# Mutations in an antibody Fv directed at L-cysteine desulfidase

Target, L-cysteine desulfidase from Mucilaginibacter: MTLEDFVNVIDDVDEDMIIFQKDNLSIGAEVALFDGEDNVNGVLIKNGVRYVYLLEVFIAKEFINDYVNSLAVKPGSAEIALRLFQYAINDA

Starting Fv, numbered sequentially along each chain: VH: EVQLVESGAEVKKPGASVKVSCKASGYTFTDYAITWVRQAPGQGLEWMGWITSGNGDTNYAQRLQGRVTMTTDTSTSTAYMELRSLRSDDTAVYYCARLDLKKGRRAKRYFDPWGQGTLVTVSS VL: DIQMTQSPSSLSASVGDRVTITCRASQSIIRLLNWYQQKPGKAPKLLISAAYRLQSGVPSRFSGSGSGTDFTLTISSLQPDDFATYYCQQAHSGPFTFGQGTKLEIK

Every binding outcome derives from a prediction, and the structures too are computed rather than measured.

## VH R106Q

VH R106, in CDR-H3, forms salt bridges with target E56 and D91, hydrogen-bonds to Y53 and lies against I59 (residues without VH or VL are the target's). What glutamine produces here is weaker predicted binding, so the starting Fv remains the baseline. VH Q106 hydrogen-bonds to Y53 and E56 and still touches I59, but both salt bridges disappear. This acidic site probably prefers a positive charge.

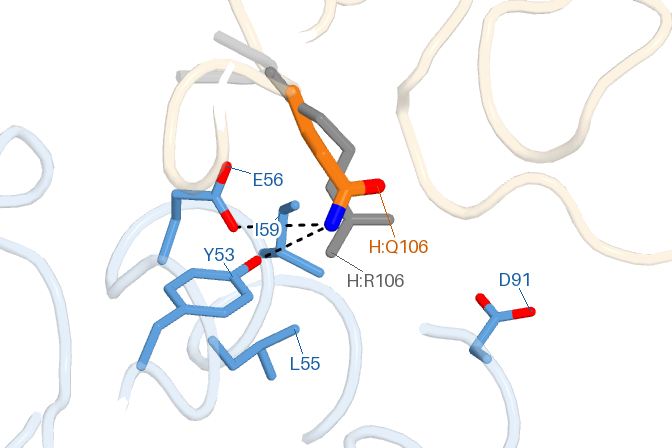
VH R106Q near Y53, E56, I59 and D91, with the old side chain gray, the new one orange and target residues blue. Throughout, dashed lines are the polar contacts of just the one model drawn; only those that persist from model to model count as bonds in the text.

## VH K102G, VL R31K and VL L32Y

VH K102 only grazes E37. In CDR-L1, VL R31 pairs with E62, and both it and VL L32 rest on F58. With these three mutations, the Fv is predicted to bind far less avidly, and none is kept. The model cannot place it reliably on the target, and no single mutation can be blamed.

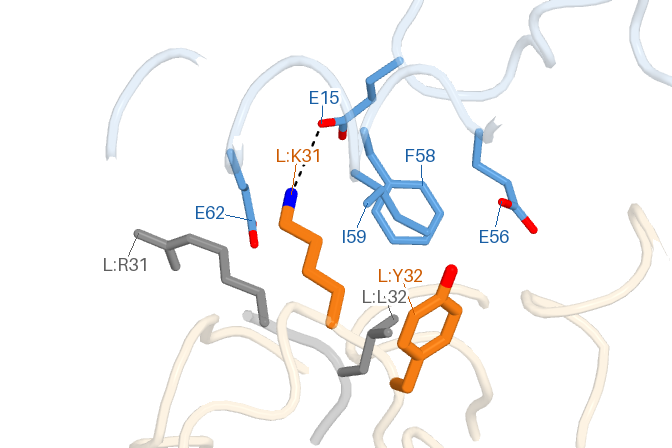
VL R31K and VL L32Y beside target F58, I59 and E62.

## VH R106K, VL A50V and VL Y52D

VH R106 bridges E56 and D91, while in CDR-L2, VL A50 touches F58 and VL Y52 hydrogen-bonds to E15. Swapped into the baseline, the three mutations boost predicted binding, and all are carried forward.

The Fv shifts on the target. VH K106 lies along L55, Y87 and A88, makes backbone hydrogen bonds with Y53 and E56, and bonds to the main chain of Y87 and N90. Neighboring VH R105 gains packing against I18, Y53 and E56. VL V50 stays on F58, and VL D52 has no stable partner. Lysine preserves the positive charge and valine may cover the aromatic ring better, but their contributions cannot be separated from each other or from that of the aspartate.

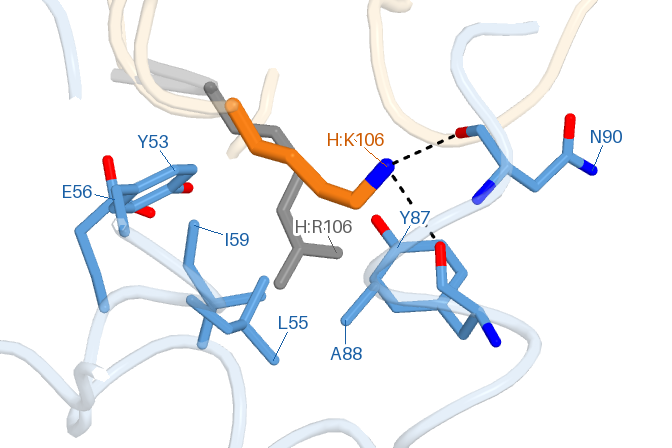
VH R106K among target Y53, L55, E56, Y87, A88 and N90, with the old binder superposed on the new pose.

## VL I30P

VL I30, in CDR-L1, contacts E62 and F63. Predicted binding with proline is about equal to that of the baseline, which is retained. VL P30 touches only E62, and the pose moves, with VH K103 and VH R105 trading some contacts for others. The gains and losses may roughly cancel.

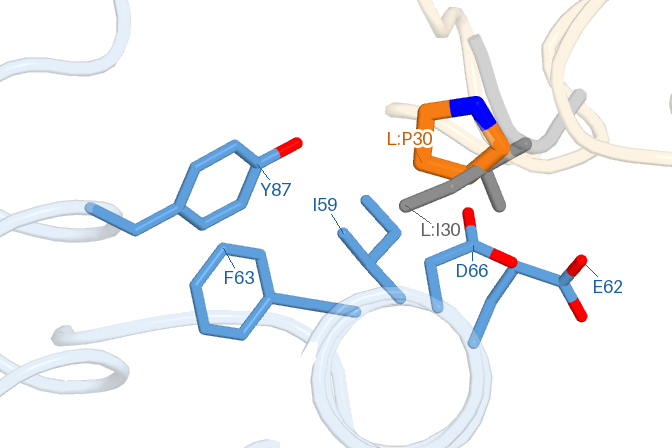
VL I30P beside target E62, F63 and D66.

## VH K106L

VH K106 extends past L55 and A88 and bonds to the main chain of Y87 and N90. The leucine candidate, modelled with the target, is seemingly a far weaker binder and is dropped. No reliable binding mode emerges. Leucine offers neither a charge nor a side-chain hydrogen bond, which, taken with the glutamine result, suggests that this position needs a long, basic residue.

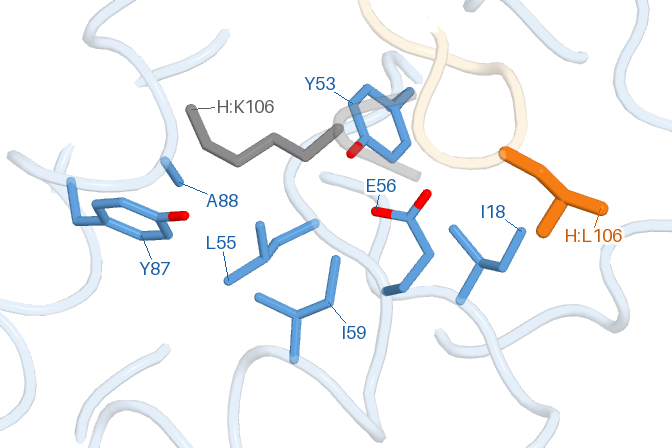
VH K106L superposed on the earlier pose, near target Y53, L55, E56 and Y87.

## VH K103T, VH K106Y and VL L32W

VH K103 leans on N41, VH K106 engages Y53, E56, Y87 and N90, and VL L32 now contacts I59. In the presence of these mutations, predicted binding appears greatly diminished, and the baseline stands. The complex is too uncertain for contacts to be assigned. Losing the charge of VH K106 is a plausible cause, although the other two mutations may contribute.

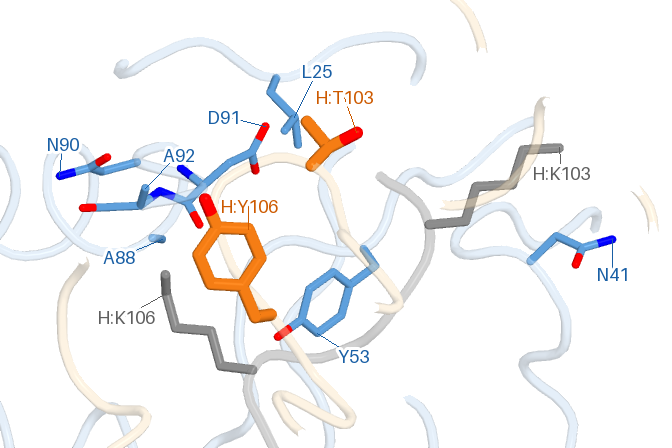
VH K106Y and VH K103T superposed on the earlier pose, with target N41, Y53, N90 and D91.

## VH A107M, VL R53A and VL F96A

VH A107 sits against F58 and makes a backbone hydrogen bond with E56. VL R53 and VL F96 have only marginal contact with F58 and D91, respectively. What this combination produces is far weaker predicted binding, and it is discarded. The Fv finds no well-defined position. Methionine may crowd the interface, or the two alanines may remove support for the binding loops.

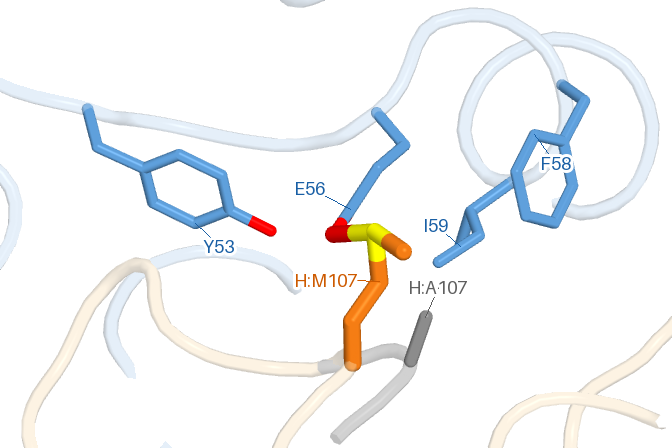
VH A107M near target Y53, E56, F58 and I59.

## VH R109F

VH R109, in CDR-H3, forms a salt bridge with D91 and hydrogen-bonds to its backbone. With phenylalanine, the Fv is expected to bind far less avidly, so arginine stays. VH F109 makes no lasting target contact, and VH K106 loses its bond to the Y87 main chain. The likely reason is that a nonpolar ring cannot replace either interaction with D91.

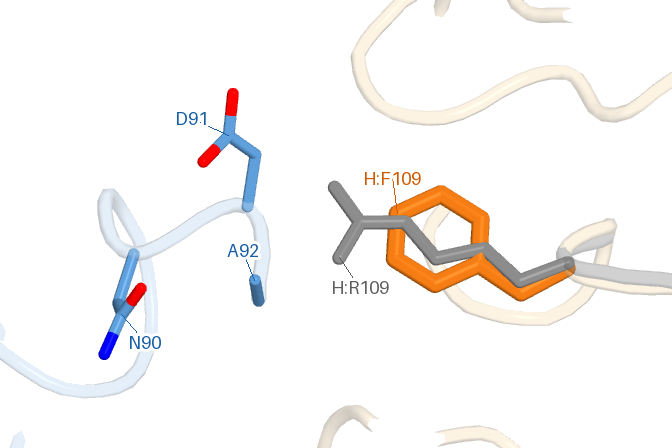
VH R109F beside target N90, D91 and A92.

## VH A107T

VH A107, which contacts F58 and bonds through its backbone to E56, is now mutated alone. Swapped into the baseline, threonine impairs predicted binding and is not adopted. VH T107 hydrogen-bonds to E56 and touches both E56 and F58, but VH K103 leaves N41 and VH R105 loses packing against I18 and E56. Even a modestly larger side chain may unsettle the rest of CDR-H3.

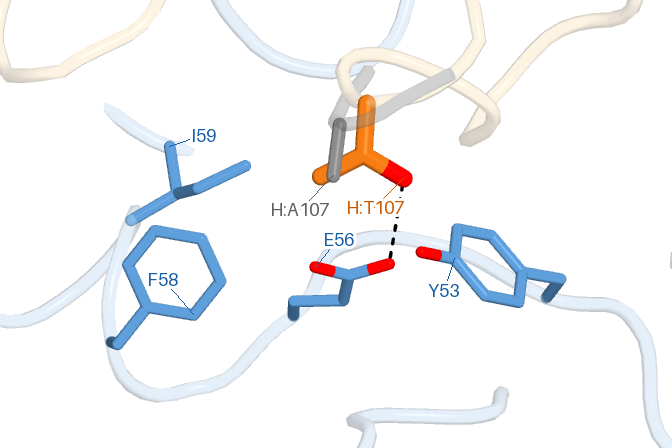
VH A107T next to target E56 and F58.

## VL L32K

VL L32 makes a hydrophobic contact with I59. Predicted binding with lysine is far poorer than that of the baseline, which is kept. The model yields no trustworthy arrangement of the complex. Placing a charge against this nonpolar patch probably costs hydration without adequate compensation, even though the target is acidic overall.

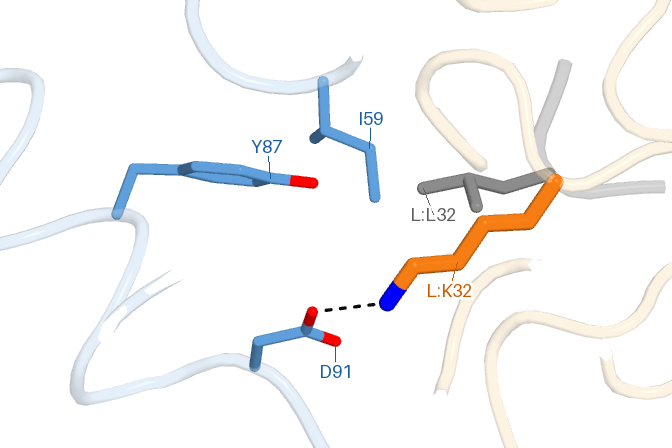
VL L32K with target I59, Y87 and D91.

## VH K103Y

VH K103 rests against N41 in a target loop. The tyrosine candidate, modelled in the complex, is seemingly no different as a binder, and the baseline keeps lysine. VH Y103 contacts both N41 and G42. This position appears to supply packing that does not depend on a positive charge.

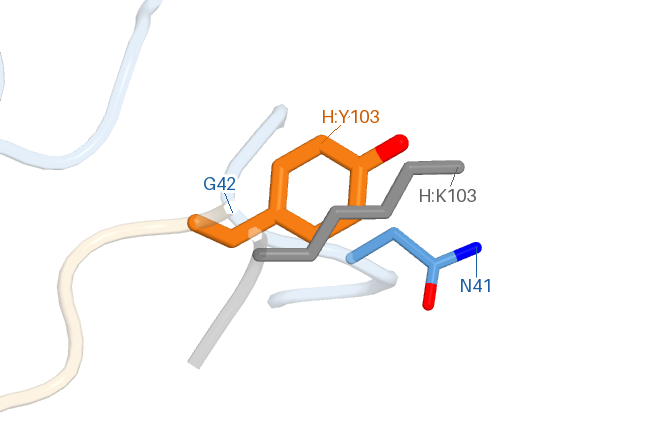
VH K103Y beside target N41 and G42.

## VL S28E

VL S28, in CDR-L1, hydrogen-bonds to D66. In the presence of glutamate, predicted binding appears enhanced, and this candidate becomes the baseline.

VL E28 puts a negative charge near that of D66, so its own contact does not explain the gain. The pose shifts, however. VH K103 exchanges N41 for Y53 and a backbone hydrogen bond to N39, while VH R105 moves off I18 and Y53 to lie against E37. The benefit may come indirectly from this reseating of CDR-H3.

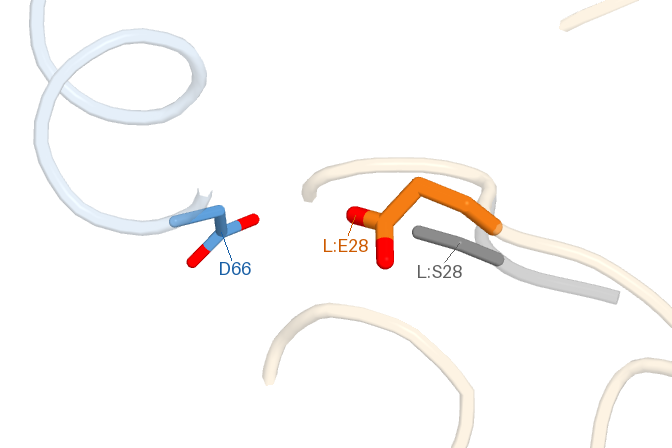
VL S28E near target D66, with the old binder superposed on the new pose.

## VL H92M

VL H92, in CDR-L3, hydrogen-bonds to Y87. What methionine produces is much weaker predicted binding, so histidine is retained. VL M92 touches Y87 without bonding to it, and VL S67 loses its hydrogen bond to E62, although VL R53 gains a salt bridge with D16. Y87 seems to favor a polar partner here over packing alone.

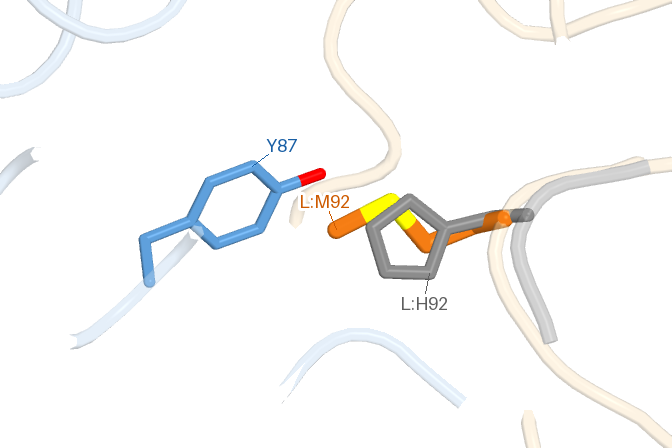
VL H92M beside target Y87.

## VL E28D, VL I30Y and VL R53L

VL E28 lies near D66, VL I30 contacts E62 and F63, and VL R53 pairs with E15. With these mutations, the modelled Fv may well bind far less avidly, and none is kept.

VL D28 remains close to D66, and VL Y30 spreads across E62, F63, D66 and Y87. VL L53 has no persistent partner. Also lost are the E37 packing of VH R105, the E37 salt bridge of VH K108 and the bond from VL S67 to E62. The missing polar interactions may outweigh the tyrosine's broader footprint, though no mutation is isolated.

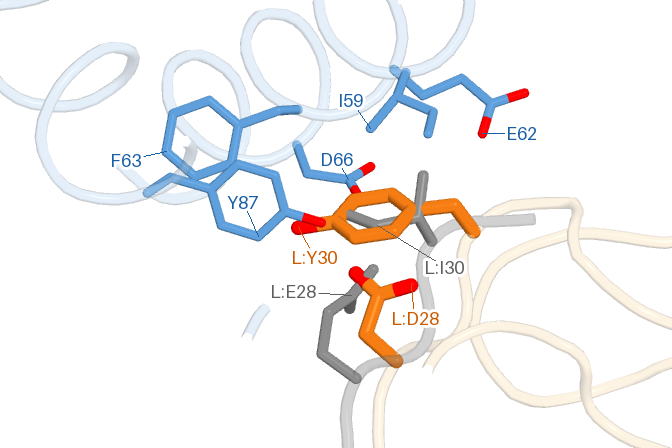
VL I30Y and VL E28D near target E62, F63, D66 and Y87.

## VL V50L

VL V50 lies against the ring of F58. Predicted binding with leucine falls far below that of the baseline, so valine stays. The model does not settle on a binding mode. Because alanine and valine both fit here, the longer leucine probably exceeds the available space.

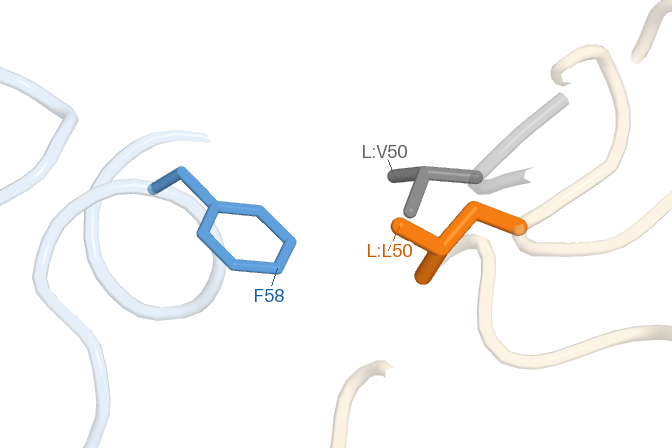
VL V50L beside target F58.

## The Fv with VH R106K, VL S28E, VL A50V and VL Y52D

The best design overall carries these four mutations. Its predicted binding is far better than that of the starting Fv, and its interface is modelled with moderate confidence.

Final sequence: VH: EVQLVESGAEVKKPGASVKVSCKASGYTFTDYAITWVRQAPGQGLEWMGWITSGNGDTNYAQRLQGRVTMTTDTSTSTAYMELRSLRSDDTAVYYCARLDLKKGRKAKRYFDPWGQGTLVTVSS VL: DIQMTQSPSSLSASVGDRVTITCRASQEIIRLLNWYQQKPGKAPKLLISVADRLQSGVPSRFSGSGSGTDFTLTISSLQPDDFATYYCQQAHSGPFTFGQGTKLEIK

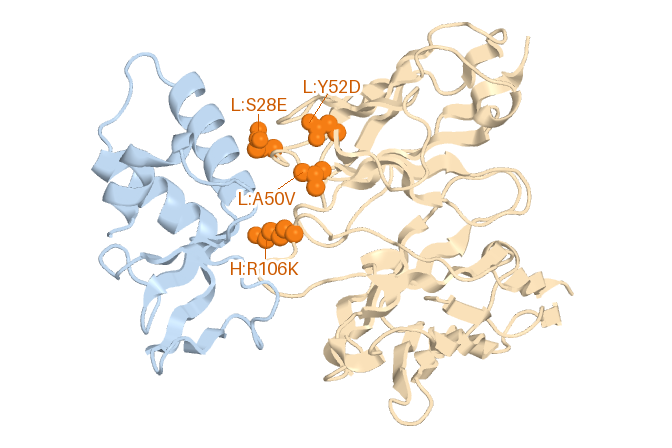
The whole final complex, with the target pale blue, the Fv pale orange and side chains that differ from the start as orange spheres.

## What the predictions favor

The predictions favor a basic CDR-H3 facing this acidic target. VH G104, VH R105 and VH K106 make backbone hydrogen bonds with strand residue E56, while VH R105 and VH K108 pair with E37. A long, positive side chain is preferred at VH 106 and arginine at VH 109, whereas VH 103 accepts tyrosine as readily as lysine.

Against the helical F58 and I59, they favor closely fitting nonpolar residues: alanine at VH 107, leucine at VL 32 and a small side chain such as valine at VL 50. Around this patch, VL H92 bonds to Y87, VL S67 to E62 and VL R53 to E15, although only the histidine is tested alone. VL 30 tolerates proline, and VL 28 prefers glutamate to serine, possibly through the overall pose.

The predictions argue against neutralizing VH 106 or VH 109, enlarging VH A107 or VL V50, placing lysine at VL 32, or trading the hydrogen bond at VL 92 for nonpolar contact.